# Recognition of a Reelin-like Protein by a Nanobody

The target was a reelin-like protein from the sea star Asterias, possibly a single domain of it, and the binder was a nanobody of 116 residues. Nothing here was measured: the structures were computed, and every verdict on binding came from a prediction about the interface.

Target sequence: MMGTRLDVIPECTTEEASSLLISMVCGRDALPLHTVSSDLMFVLQIGSTTIDNPSYSVKAILLQYTVNNAINWHLIESHDLVDYQRAQRLSYSLPTRAKGRAVRFRWWQPQHDGPGNDQWVIDNIQLVMLRSHMLNRYHQ

Starting nanobody: EVQLVESGGGLVQAGGSLGLSCSASGLTVSDYNTGWYRQAPGKQREFVARILIGGFLAYADTVKGRFTISRDNAKNTVYLQMNSLKPEDTAVYYCSSKDYGGLRYWGQGTLVTVSS

The predicted pose of the binder on its target:
Amino acid sequence: MMGTRLDVIPECTTEEASSLLISMVCGRDALPLHTVSSDLMFVLQIGSTTIDNPSYSVKAILLQYTVNNAINWHLIESHDLVDYQRAQRLSYSLPTRAKGRAVRFRWWQPQHDGPGNDQWVIDNIQLVMLRSHMLNRYHQ
Amino acid sequence: EVQLVESGGGLVQAGGSLGLSCSASGLTVSDYNTGWYRQAPGKQREFVARILIGGFLAYADTVKGRFTISRDNAKNTVYLQMNSLKPEDTAVYYCSSKDYGGLRYWGQGTLVTVSS
């Protein structure tokens, strides 16, 4: 019987442009029709417990999305350092406006005290996408 | 002034369900990231779930699929539906609201006890 079919189909490419910016681009223009983004998941740790004292919201990691090829970026959440001193795995259920074939995400730190300070780690990034088959939508 | 008042805590058997409510005054919940944290005895307070200004729902990995957060803007209230409860879900649950760059507000907490 049809339930939601979960496929991790698009191979997403992450790019670390600097210690301040990581972007994720999924090759959605070449992907099967009828796919939509459902959930974004990742592990985040900010301000290693062994390196420095984390600064508060001024040095937060911003998670943003775009649906128009980086013309506009919209804030999802500001991740404050105090909340992520230990690594945490987060799962975001995407709202309708972020569900689409062309969604891109970025994580970046707008303010930084230079190399070796205010470090952050993002890992295990997954974008869960649903492939909907018309015959598989019916509950039997 | 800002107040967050939790309700709905209590004793429930493992495998059971419980719904929590957070009524806000002094702020409009749709303008804030509002959610739930919990603290078990002897442990640090940990994130559970929050509903974001932009409509995103965020969950800790340990509760995803079992807990559902929602918001009723007309009642200025945020809810946490907890299903398939386990003894390790036992904690005081706190409502918390924060805008970007602003102070974080906390409620008084409500105790949830899950017995085996």

The site comprised target strands carrying Y65, L75 to H79 and R89 to S93, with adjoining loop and helix residues such as D80, D83, Y84 and P95. The nanobody met it with CDR2, CDR3 and part of its framework. Numbering is sequential along each chain and follows no antibody scheme. All changes were in the binder, and each mutant was compared with the parent, the best design up to that point.

## 1. L52I

Binder L52, in CDR2, rested against target I76, E77 and Y92. With isoleucine there, the mutant came out behind in the prediction. It could not be placed reliably on the target. Moving the branch closer to the backbone may have made the fit less comfortable.

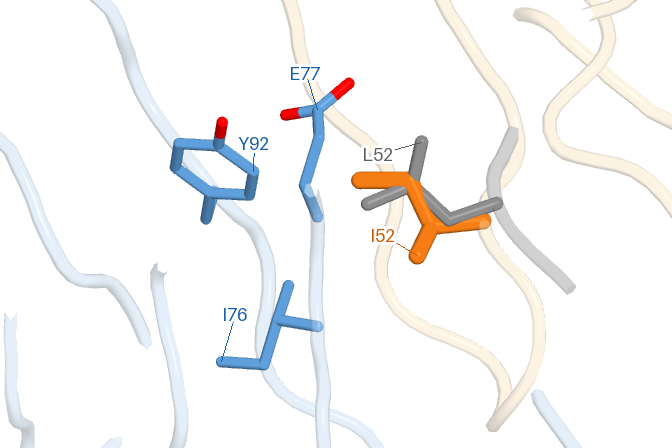
L52I beside target I76, E77 and Y92, with the old side chain gray, the new one orange and target residues blue, as in all close-ups. Here and below, any dashes link polar atoms that lie close in one sampled model; the text follows the consensus of the predictions, so the two can differ.

## 2. F56R and Y100L

F56 in CDR2 lay among target Y65, I76, Y92, L94, P95 and A98, while Y100 in CDR3 leaned on target L75 and S78. Replacing both brought a large predicted loss. No dependable binding geometry emerged. A charged arginine would suit the largely nonpolar surroundings of F56 poorly, although the two changes were not separated.

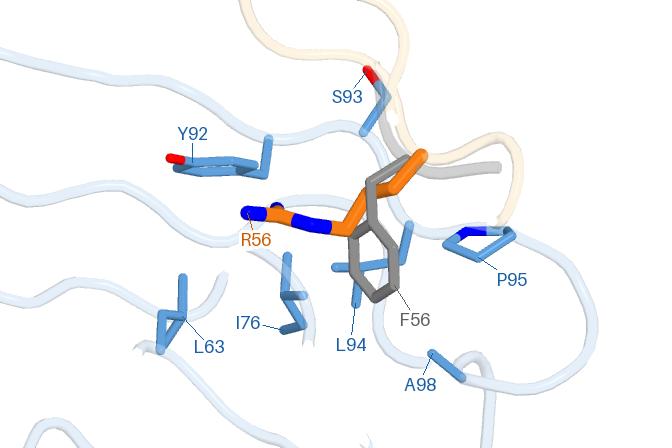
F56R, laid onto the parent's pose, with target I76, Y92, L94, P95 and A98.

## 3. L57A

The backbone of CDR2 residue L57 was hydrogen-bonded to that of target S93. Shortening the side chain to alanine was predicted to impair binding, and the pose became uncertain. Alanine can make the same backbone bond, so the longer side chain may have helped support or shield the pairing.

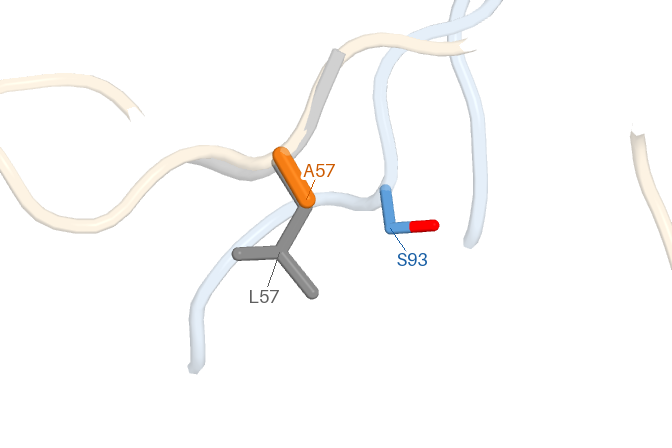
L57A beside target S93.

## 4. R50M and Y59L

In CDR2, R50 lay against target E77, formed a salt bridge with it and hydrogen-bonded to target Y84. Y59 paired backbone to backbone with target S91. The double mutant was predicted to bind worse and had no trustworthy pose. Methionine cannot reproduce arginine's polar bonds, a plausible cause, but Y59L may also have contributed.

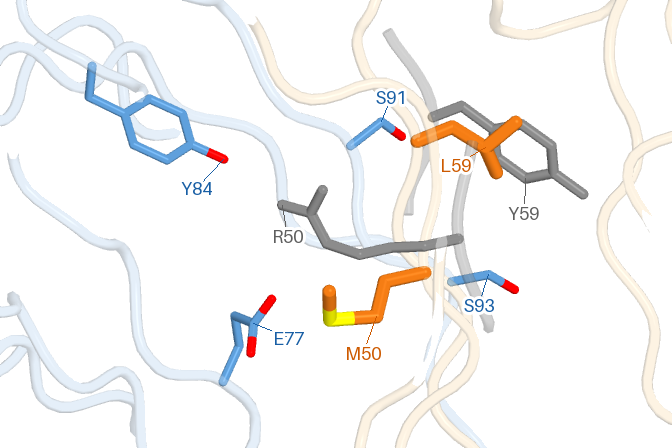
R50M and Y59L with target E77, Y84, S91 and S93.

## 5. A58L

The methyl group of A58, in CDR2, sat against target Y92. Leucine gave a predicted loss. Its contacts could not be assigned with confidence, but it may have reached too far for the space beside the target strand.

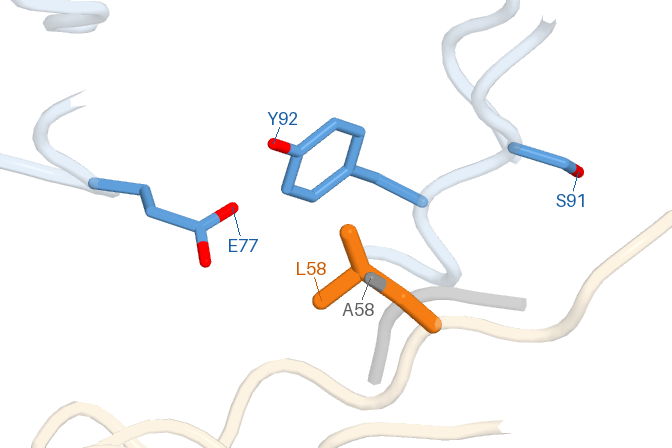
A58L near target E77, S91 and Y92.

## 6. L52I and Y100R

This mutant combined isoleucine in place of L52, the neighbor of target I76, E77 and Y92, with arginine in place of Y100, which touched target L75 and S78. It came out about level with the parent in the prediction. I52 kept leucine's partners, and R100 only grazed L75. Since L52I alone had fallen behind, Y100R appeared to offset it, though the contacts did not show how.

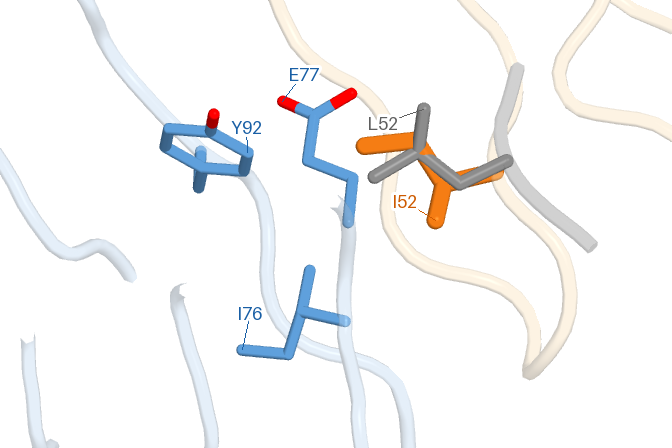
L52I in the double mutant, with target I76, E77 and Y92.

## 7. G55N and Y100P

G55 in CDR2 made only glancing contact with target P95, and Y100 still lay along target L75 and S78. The mutant came out ahead in the prediction and became the parent. N55 brushed P95 and R97, while P100 had no persistent partner. These contacts did not explain the gain, but the tyrosine's packing was evidently dispensable.

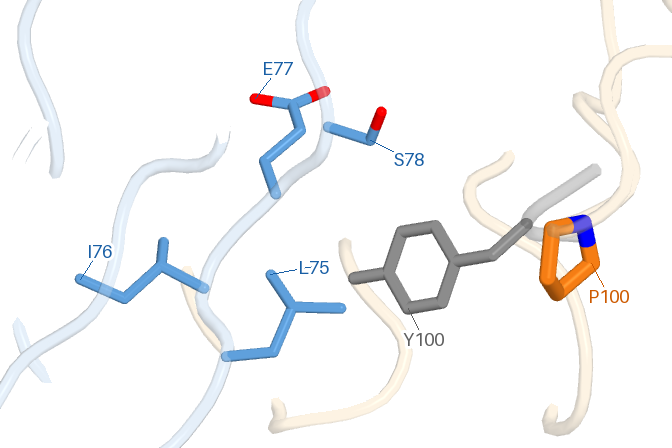
Y100P near target L75, I76, E77 and S78.

## 8. A58I

Isoleucine replaced the small A58 next to target Y92. Binding was predicted to worsen. I58 reached target L90 as well as Y92, while close packing was lost between binder R50 and target E77 and between binder L52 and target Y92. The side chain may have been slightly too bulky to profit from its new contact.

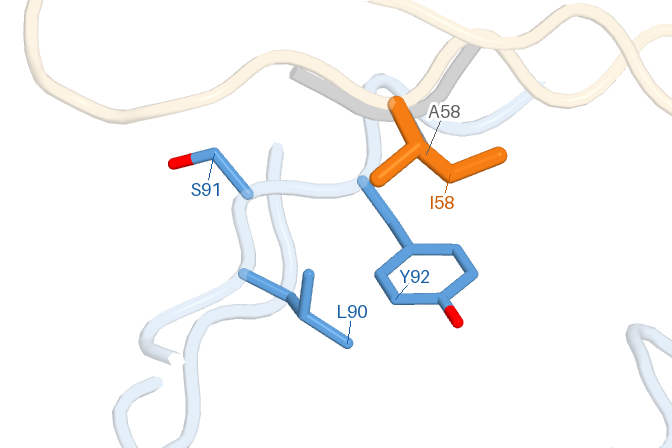
A58I against target L90, S91 and Y92.

## 9. Y59F and P100Q

Y59 held its backbone bond to target S91, whereas P100 had no lasting contact with the target. Together the changes produced a predicted gain, and both were carried forward. F59 kept the backbone bond, which needs no side-chain hydroxyl, and Q100 remained free of the target. Binder F56 settled against target Y92, suggesting a subtle adjustment that could not be credited to either change alone.

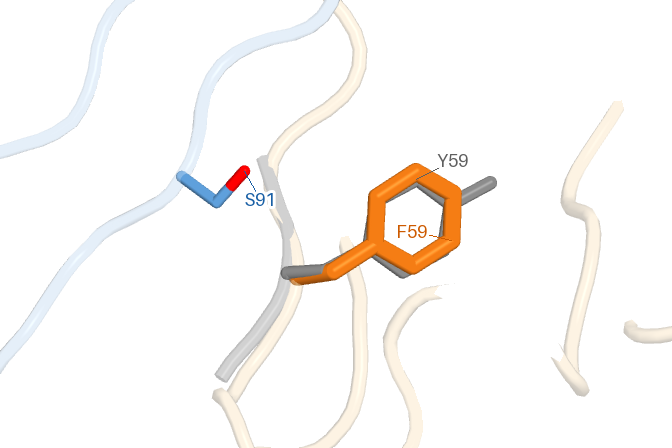
Y59F beside target S91.

## 10. F56T and L57D

F56 occupied the nonpolar patch around target I76, Y92 and L94, and L57 both touched target S93 and bonded to its backbone. The mutant came out far behind in the prediction, without a credible pose. Threonine would cover much less of the patch, and aspartate would put a short, charged side chain beside the backbone pairing. Either could have been responsible.

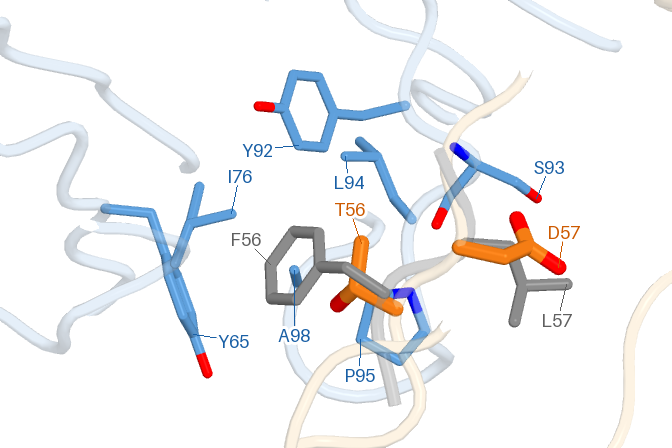
F56T and L57D, laid onto the parent's pose, with target Y65, I76, Y92, S93, L94 and P95.

## 11. A58V

Here A58, still resting on target Y92, became valine. The result was a large predicted gain, and this mutant became the parent. V58 contacted both L90 and Y92 of the target. Isoleucine had done so too, which made size the likely distinction: valine, one carbon smaller and well suited to strands, probably filled the space without crowding it.

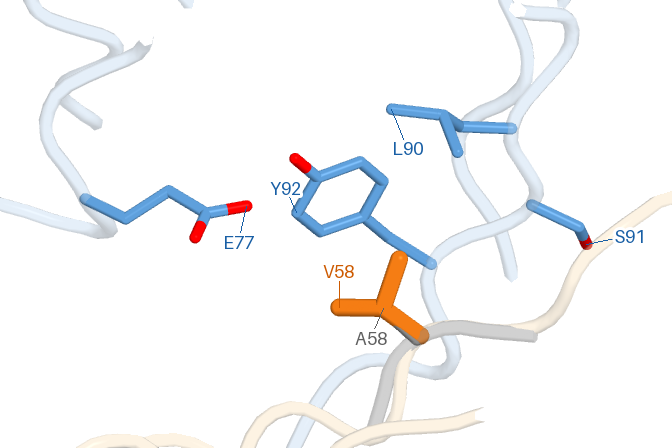
A58V among target E77, L90, S91 and Y92.

## 12. N55G

N55, lightly touching target S93 and P95, was returned to glycine. Predicted binding was essentially unchanged, and the parent was kept. G55 merely skimmed P95. The asparagine thus seemed to add little, hinting that the gain in mutant 7 had come from position 100, although the background had since changed.

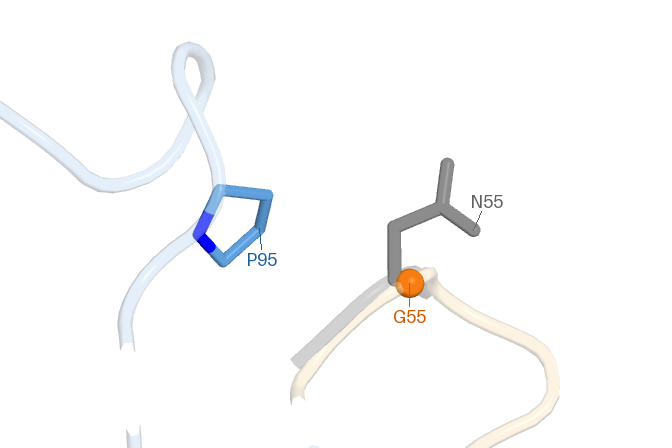
N55G near target P95.

## 13. L52K and R104I

L52 lay against target I76 and E77, and R104 in CDR3 formed a salt bridge with target D83. This mutant was predicted to bind far worse. Its placement on the target was unreliable. Despite the nearby E77, lysine may have been costly to bury beside I76, and isoleucine could not pair with D83. Their separate effects remained unknown.

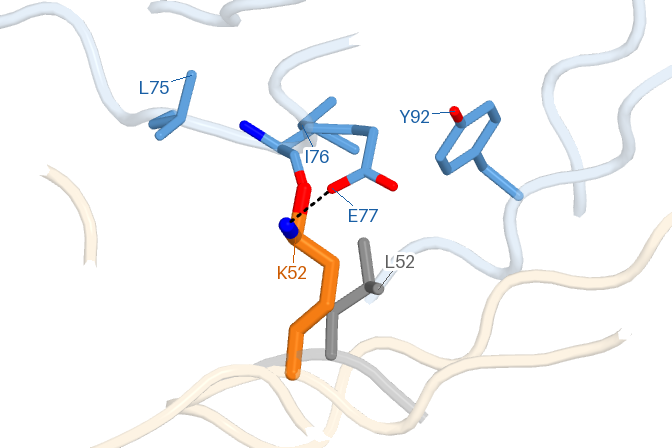
L52K with target L75, I76, E77 and Y92.

## 14. N55T

Threonine replaced N55 at its loose contact with target S93 and P95. The prediction showed neither a gain nor a loss, so N55 stayed. T55 formed a hydrogen bond with target R97. At the rim of an interface, such a bond may do little more than replace one to water.

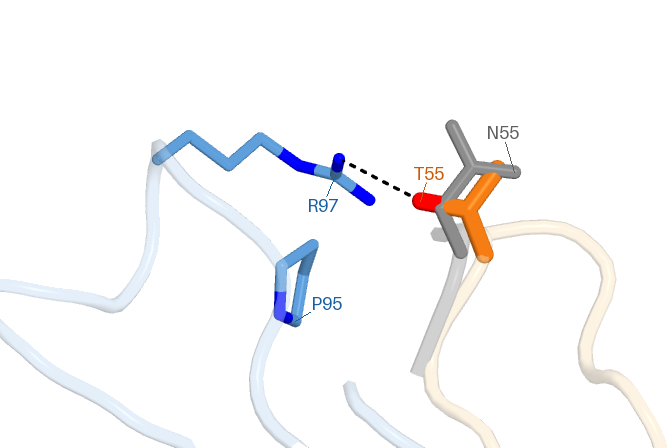
N55T with target P95 and R97.

## 15. R50H and R104K

R50 bridged to target E77 and hydrogen-bonded to target Y84, while R104 paired with target D83. Changing both was predicted to impair binding severely. H50 scarcely reached E77 and lost the bond to Y84. K104 preserved the D83 salt bridge, and binder K98 gained a hydrogen bond to the backbone of target S78. The shorter, mostly neutral histidine was therefore the likelier cause, though it was not tested alone.

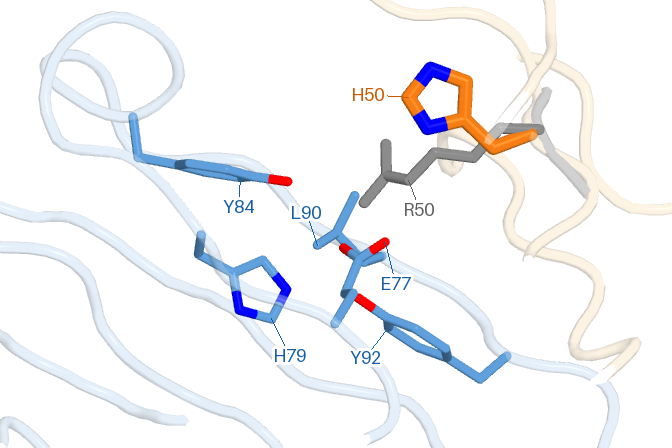
R50H among target E77, H79, Y84, L90 and Y92.

## 16. L57R and G102D

L57 touched target S93 and bonded to its backbone, and G102 in CDR3 lay just within reach of target D80. The mutant was predicted to bind about as well as the parent, which was retained. R57 kept the backbone bond, consistent with another long side chain serving there. D102 brought a negative charge close to D80, and binder K98 lost its salt bridge with target D83. Any cost was either small or offset by L57R.

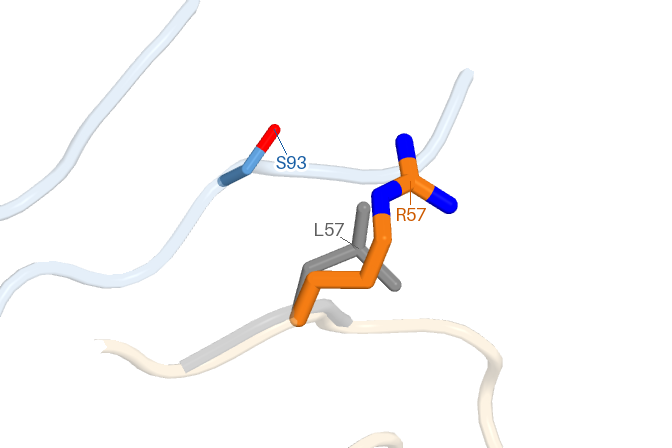
L57R beside target S93.

## What the target wants from a binder

The best design was mutant 11, which differed from the start by G55N, A58V, Y59F and Y100Q. It was predicted to bind far better than the starting nanobody, with a confidently modelled interface.

Final nanobody: EVQLVESGGGLVQAGGSLGLSCSASGLTVSDYNTGWYRQAPGKQREFVARILIGNFLVFADTVKGRFTISRDNAKNTVYLQMNSLKPEDTAVYYCSSKDQGGLRYWGQGTLVTVSS

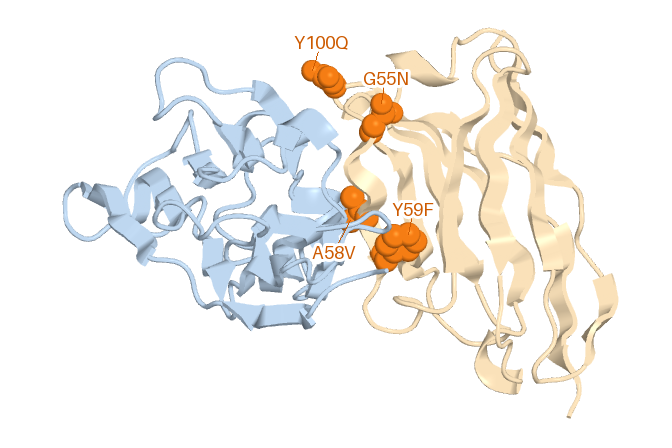
The final complex, with the target pale blue, the binder pale orange and side chains that differ from the start as orange spheres.

The predictions favored an interface built on CDR2, with the backbones of binder residues 57 and 59 paired to target S93 and S91. Position 57 did best with a long side chain and position 59 with an aromatic one. Valine at 58, against target L90 and Y92, gave the clearest single gain. Leucine at 52 and phenylalanine at 56 covered the nonpolar surface around target I76, and framework F47 met target L90.

Around this core, the favored designs matched the target's charges. Binder R50 engaged target E77 and Y84, K98 paired with target D80 and D83, R104 with target D83, and framework D61 with target R89. Position 55 was permissive, and position 100 needed no target contact.

The predictions argued against leucine or isoleucine at 58 and alanine at 57. They also disfavored replacing R50 or F56 and putting a charge at 52, although that evidence came entirely from double mutants.